The target is the transcriptional coactivator p15 (PC4) C-terminal domain-containing protein from Nitrospinae bacterium RIFCSPLOWO2_12_FULL_45_22.

Target sequence: MSQENKLVAEIQKNDLEVVRVSLTEYKGKDYFDIRLYYREDGDWRPTKKGLTLAIGLLPELKKAIQALDKALTQQQKKEL

Starting antibody Fv, with VH and VL each numbered sequentially: VH: EVQLLESGGGLVQPGGSLRLSCAASGFTFSDYAMSWVRQAPGKGLEWVSAIITEPEHTYYADSVKGRFTISRDNSKNTLYLQMNSLRAEDTAVYYCVKILDSYNPNSEEGKESWGRGTTVTVSS VL: QSVLTQPPSVSEAPGQRVTIACSGSSSNIGKESVSWYQQLPGKAPTLLIYYNNKRHSGVSDRFSGSKSGTSASLAISGLQSEDEADYYCAAFDIRRNALVFGGGTKVTVL

Predicted structure:
Amino acid sequence: MSQENKLVAEIQKNDLEVVRVSLTEYKGKDYFDIRLYYREDGDWRPTKKGLTLAIGLLPELKKAIQALDKALTQQQKKEL
Amino acid sequence: EVQLLESGGGLVQPGGSLRLSCAASGFTFSDYAMSWVRQAPGKGLEWVSAIITEPEHTYYADSVKGRFTISRDNSKNTLYLQMNSLRAEDTAVYYCVKILDSYNPNSEEGKESWGRGTTVTVSS
Amino acid sequence: QSVLTQPPSVSEAPGQRVTIACSGSSSNIGKESVSWYQQLPGKAPTLLIYYNNKRHSGVSDRFSGSKSGTSASLAISGLQSEDEADYYCAAFDIRRNALVFGGGTKVTVL
């Protein structure tokens, strides 16, 4: 199975933009991608605003997200 | 408090040009997609154009494609609409709109907001 | 000529319930969320309902939205004189790559 982009999750930002989390494959290596997408021609297309990392970095990213959550102040948590 | 203040409207002859501006305050302008909506006298609402948070990605109604250009200057908190080759049917009040934020839609910043409009009249 | 179809007007007595239909297609309401707008005489439009049935900030629970298939409906219960306004439905249309509005419905309180 060729996986150029497999949609894993989608976060609605507004009516014209979403953030997509995807699995991708390039030259036999696996990556994940987190990227802003916009609407065009009945589809969603990527913007240049995003990050692609090798799949092996996923455990470290999970740790970083947990650290980010713990770093939020009480005031910042009201925005969630 | 979110404020959107449109300017640049006026009377222009067919074939002429106008540039509308929308000065934004009270929110982080660069975080929001923006749009223009117009309303001809005695008529309903017509969506005109939109621009996302990445300024190179824009949308146009078929009625204005090729004639109007939406843009934004995030450093000046300003949305623009360049209107060229104006026609009588472009006569309308033009509203600047801050598009609703999906993750925080009920907050003062994340809610949808409309300006009071600026009037464009295209007439000989 | 509007892409979404609404009745031009509806009217009802104070205290009653009025509904406004909005008819679209598979390229808009059939696939996309519906919003509703109120425009009081001489004023800019304001958002009432987004994502089919969610009330915007500060909107009374007398307003409710629903969607079925390619059609949507706005209901106003307990009709009051200050509800006299024009009401517009809107949805993104994936073929036009554009937001589209209904033609508007004038609500009159008898």

All structures and binding effects here come from computed models of the complex, not from measurements.

Q: What does VH serine 102 to isoleucine do in CDR-H3?

A: Predicted binding is about the same. Isoleucine loses serine's side-chain hydrogen bonds to the backbone of target Lys13 and Asn14, but rests against Gln12, Lys13 and Asn14. The main-chain hydrogen bond with Lys13 survives, so the hydroxyl seems dispensable. The starting design remains the current lead.

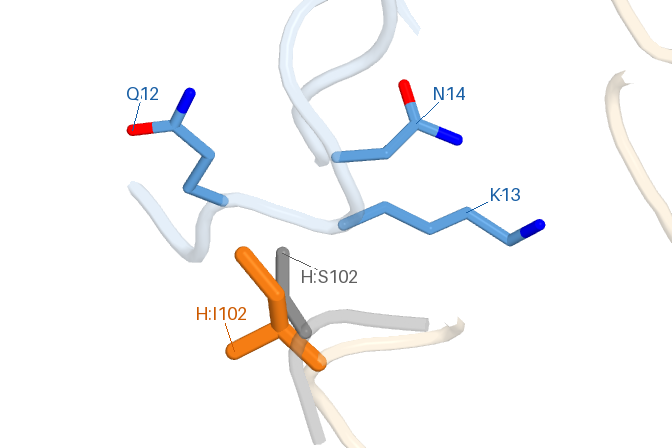
VH serine 102 (gray) to isoleucine (orange), with target Gln12, Lys13 and Asn14 in blue. Only one of the repeated predictions is pictured each time, with dashes for its possible hydrogen bonds; the text counts only contacts that most of the models share.

Q: How does VL alanine 98 to serine fare in CDR-L3?

A: The predicted effect is neutral. Neither residue makes lasting contact with the target, and the replacement is not kept.

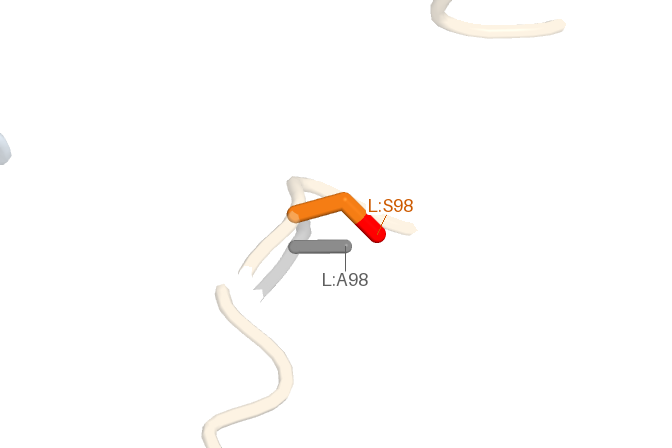
VL alanine 98 to serine, with no target residue near enough to draw.

Q: What follows from VH alanine 33 to isoleucine with VL glutamate 32 to leucine?

A: Predicted affinity falls, and the mutant is dropped. VH Ala33 grazes target Asn14 and Glu17, while VL Glu32 forms a salt bridge with target Arg39. The mutant cannot be docked reliably, so its contacts are unknown. Crowding by isoleucine or loss of the charge pair could each be responsible.

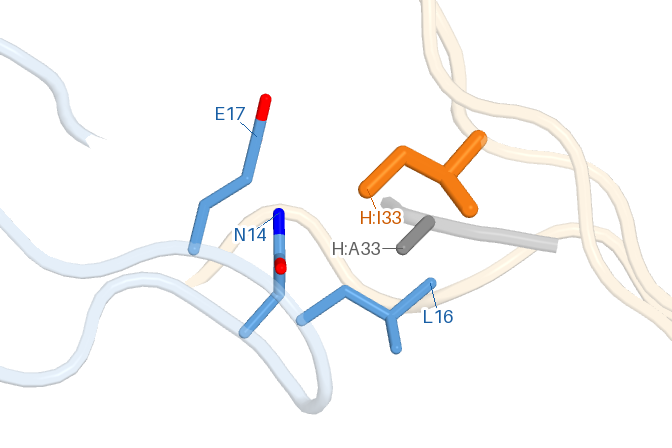
VH alanine 33 to isoleucine, beside target Asn14, Leu16 and Glu17.

Q: And VH serine 102 to glycine?

A: Predicted affinity holds level, so the current lead stays. Glycine gives up serine's side-chain contacts but keeps the main-chain hydrogen bond with target Lys13. Neighboring VH Tyr103 now reaches target Val19, while two CDR-H2 contacts lapse, so gains and losses may cancel.

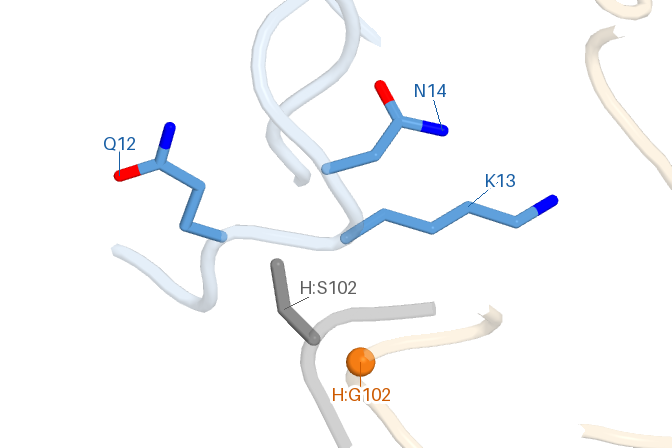
VH serine 102 to glycine, near target Gln12, Lys13 and Asn14.

Q: What happens with VH alanine 50 to leucine in CDR-H2?

A: The predicted effect is strongly negative, and leucine is discarded. Alanine just brushes target Leu16, and the mutant yields no trustworthy binding pose. A hydrophobic partner might seem to suit Leu16, but there is probably no room for one this large.

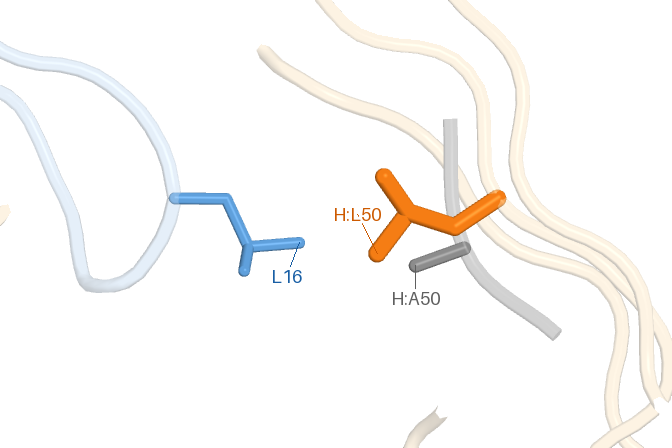
VH alanine 50 to leucine, next to target Leu16.

Q: How about VH tyrosine 59 to asparagine with VL phenylalanine 92 to serine?

A: Predicted binding is weaker, and neither is kept. Both original rings lie against target Leu16 and Arg39, and the tyrosine also hydrogen-bonds to the Arg39 backbone. Neither small polar replacement holds a contact. The patch appears to need broad nonpolar cover, though each ring's share is unknown.

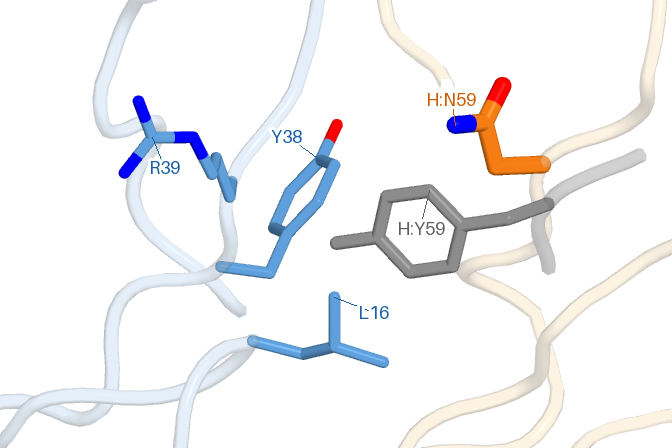
VH tyrosine 59 to asparagine, with target Leu16, Tyr38 and Arg39.

Q: What comes of VH tyrosine 103 to leucine in CDR-H3?

A: Predicted affinity rises, and this mutant becomes the current lead. Tyrosine only skims target Lys13, whereas leucine settles against Ile11, Lys13 and Val19. Its branched aliphatic side chain probably fits these strand residues better. Elsewhere, VH Pro55 and His57 gain contacts, while VH Asp31 and Thr53 lose hydrogen bonds.

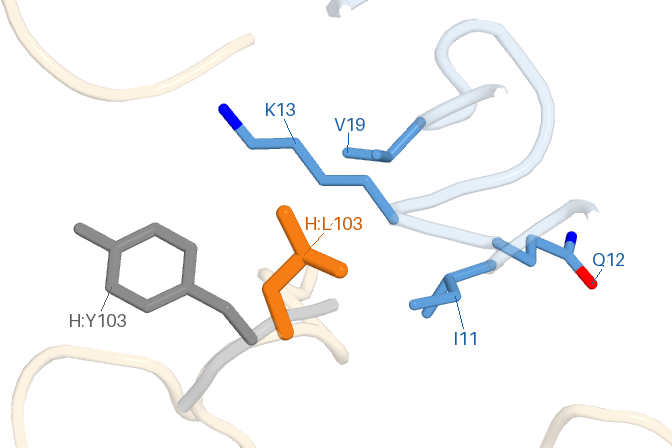
VH tyrosine 103 to leucine, with the old binder overlaid on the new pose, by target Ile11, Gln12, Lys13 and Val19.

Q: What does VH leucine 100 to asparagine do in the same loop?

A: Predicted binding is essentially unchanged, and leucine stays. Both residues only graze target Lys13 and Asn14, so polarity seems to matter little here. Several CDR-H2 contacts rearrange without net benefit.

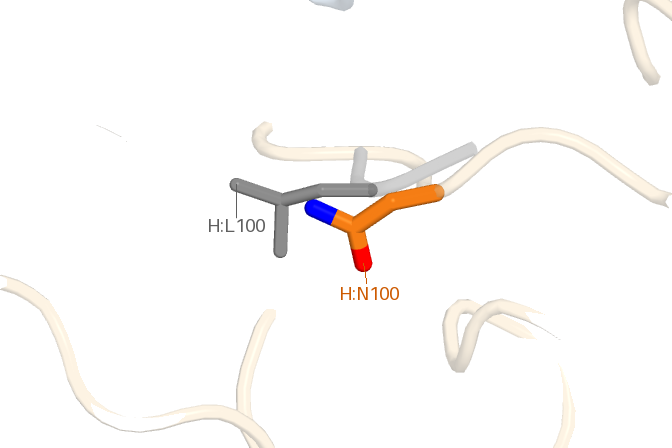
VH leucine 100 to asparagine, with no target residue within drawing range.

Q: What is the effect of VH tyrosine 59 to phenylalanine with VH aspartate 101 to arginine?

A: Predicted affinity falls sharply, so the pair is set aside. Phenylalanine still covers target Leu16 and Arg39 but cannot hydrogen-bond to the Arg39 backbone. Arginine touches target Lys13 as aspartate does, but puts a positive charge beside another. Repulsion is a plausible cause, although this mutant cannot separate the two replacements.

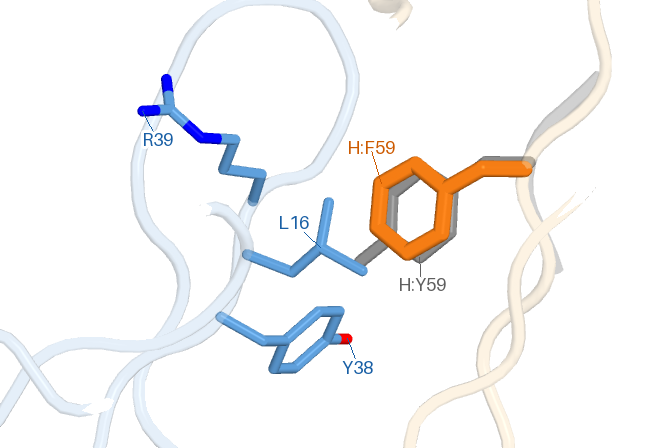
VH tyrosine 59 to phenylalanine, facing target Leu16, Tyr38 and Arg39.

Q: What about VH tyrosine 59 to arginine with VH leucine 103 to isoleucine?

A: Predicted binding is much weaker, and the current lead stands. Arginine retains the Leu16 contact and the backbone hydrogen bond to Arg39 on the target, but no longer lies against that like-charged residue. Isoleucine, branching closer to the backbone than leucine, keeps target Ile11 and Lys13 but misses Val19. Either loss could matter.

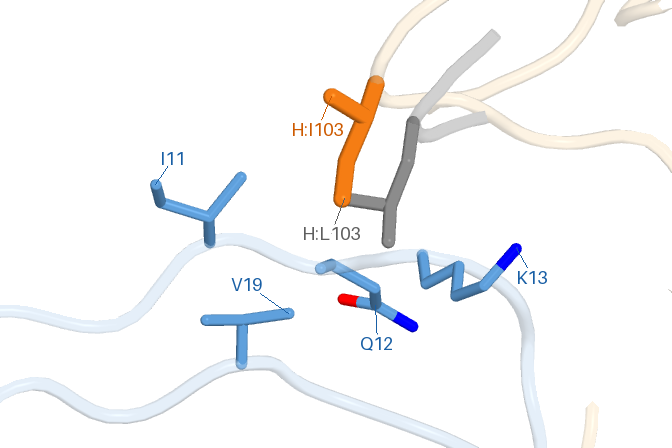
VH leucine 103 to isoleucine, with target Ile11, Gln12, Lys13 and Val19.

Q: How does VH leucine 103 to tyrosine fare alongside VL leucine 99 to isoleucine?

A: The predicted effect is negative, so both leucines stay. The restored tyrosine meets target Ile11, Gln12 and Lys13 but not Val19, and the VH Pro55 and His57 contacts gained with leucine disappear. VL Ile99 loses a faint touch on target Asp15. The result agrees with the earlier preference for VH Leu103, though the VL replacement may contribute.

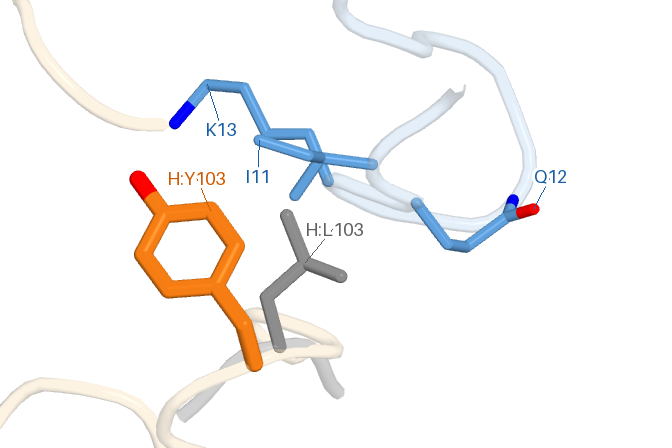
VH leucine 103 to tyrosine, with the old binder superimposed on the new pose, near target Ile11, Gln12 and Lys13.

Q: What does VH serine 102 to glycine do with VH Leu103 beside it?

A: Predicted binding is stronger, making this the current lead. Serine's side-chain hydrogen bonds to the backbone of target Gln12 and Lys13 go, leaving the main-chain bond with Lys13. No new contact explains the gain, though glycine's flexibility may help the leucine seat. The same replacement is neutral beside tyrosine, so its value depends on context.

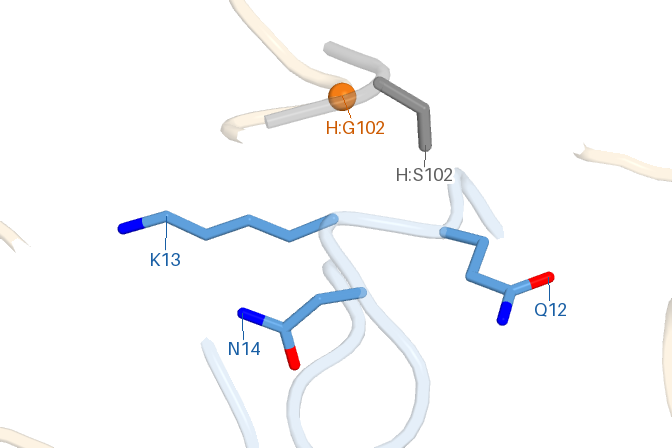
VH serine 102 to glycine, alongside target Gln12, Lys13 and Asn14.

Q: What results from VH tyrosine 59 to phenylalanine with VL tyrosine 51 to phenylalanine?

A: The predicted effect is positive, and both join the current lead. VH Phe59 again covers target Leu16 and Arg39 without a hydrogen bond. In CDR-L2, VL Phe51 gives up hydrogen bonds to the backbone of target Gln12 and Lys13, but extends its packing from Gln12 alone to Lys13 and Asn14. VH Glu54 also gains a hydrogen bond to the backbone of target Lys48.

Credit cannot be divided between the rings. Still, VH Phe59 is tolerated here, which makes VH Arg101 the likelier cause of the earlier steep fall.

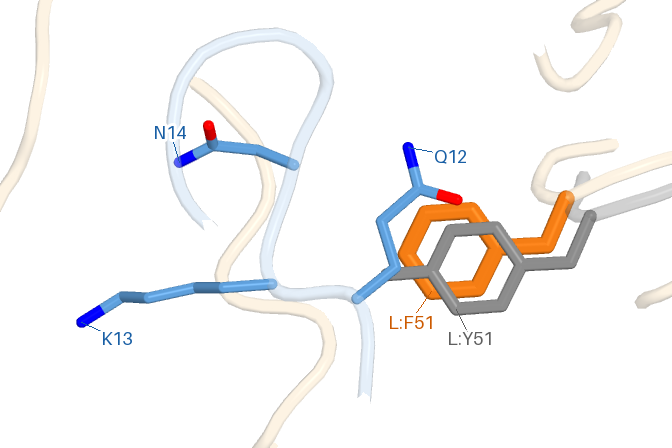
VL tyrosine 51 to phenylalanine, against target Gln12, Lys13 and Asn14.

Q: And VH glycine 102 to glutamate?

A: Predicted affinity falls steeply, and glycine stays. Glutamate keeps the main-chain bond and touches target Lys13, but forms no salt bridge. VL Phe51 loses target Lys13, and VL Phe92 loses target Asp15. Isoleucine is tolerated here in the starting design, so bulk alone is a doubtful explanation. An unpaired charge, or crowding specific to the current lead, may be responsible.

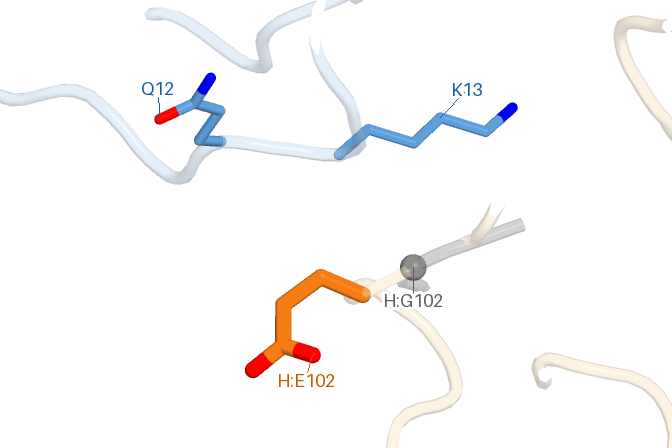
VH glycine 102 to glutamate, near target Gln12 and Lys13.

Q: What happens with VH isoleucine 52 to tryptophan and VH histidine 57 to arginine?

A: Predicted binding is weaker, and the pair is not kept. Tryptophan retains isoleucine's contacts with target Glu17 and Tyr38 but loses Leu16. Arginine keeps histidine's contact with target Tyr38 and adds a hydrogen bond to it, but loses Glu40. VH Glu54 and Pro55 lose contacts too, suggesting that one or both larger side chains displace CDR-H2.

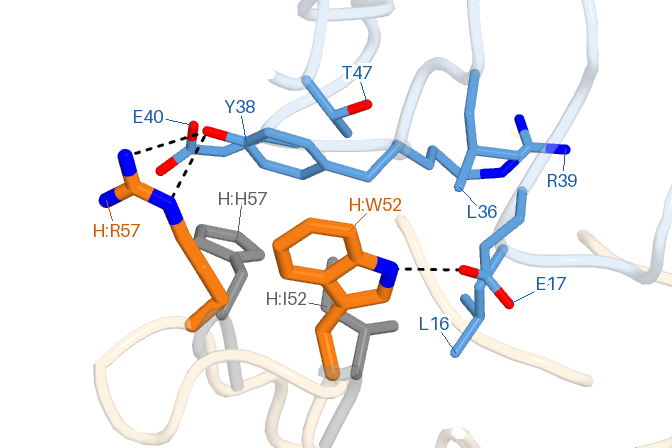
VH isoleucine 52 to tryptophan and VH histidine 57 to arginine, among target residues including Leu16, Glu17, Tyr38 and Glu40.

The best design overall carries VH Phe59, Gly102 and Leu103 with VL Phe51. Its predicted binding is much stronger than at the start, and its interface is modelled with confidence.

Final sequence: VH: EVQLLESGGGLVQPGGSLRLSCAASGFTFSDYAMSWVRQAPGKGLEWVSAIITEPEHTFYADSVKGRFTISRDNSKNTLYLQMNSLRAEDTAVYYCVKILDGLNPNSEEGKESWGRGTTVTVSS VL: QSVLTQPPSVSEAPGQRVTIACSGSSSNIGKESVSWYQQLPGKAPTLLIYFNNKRHSGVSDRFSGSKSGTSASLAISGLQSEDEADYYCAAFDIRRNALVFGGGTKVTVL

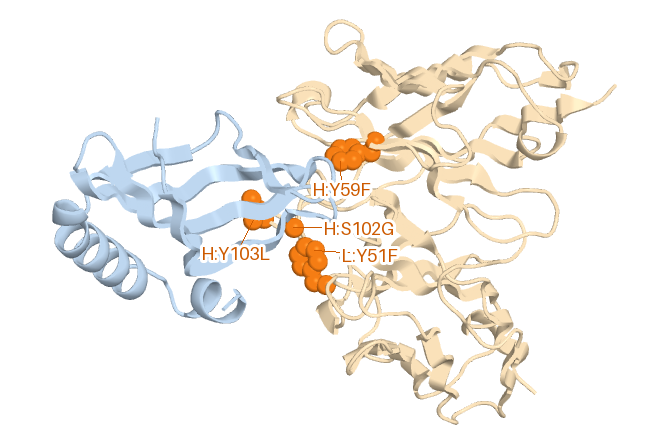
The final complex, with the target pale blue, the binder pale orange and the replaced side chains as orange spheres.

The predictions favor close nonpolar packing on two parts of this target. Along Ile11 to Asn14 and nearby Val19, they favor leucine at VH 103 and phenylalanine at VL 51. Glycine at VH 102 suits the leucine and preserves the main-chain bond to target Lys13, while VH Asp101 lies against that lysine.

Around target Leu16, Tyr38 and Arg39, they favor aromatic rings at VH 59 and VL 92, with VH Ile52 and His57 retained and VL Glu32 pairing with Arg39. These preferences rest on paired replacements and are less certain individually. Several side-chain hydrogen bonds appear expendable.

The clearest things to avoid are leucine at VH 50 and glutamate at VH 102. More tentatively, the predictions disfavor extra bulk at VH 33 or 52, and arginine facing target Lys13 or Arg39.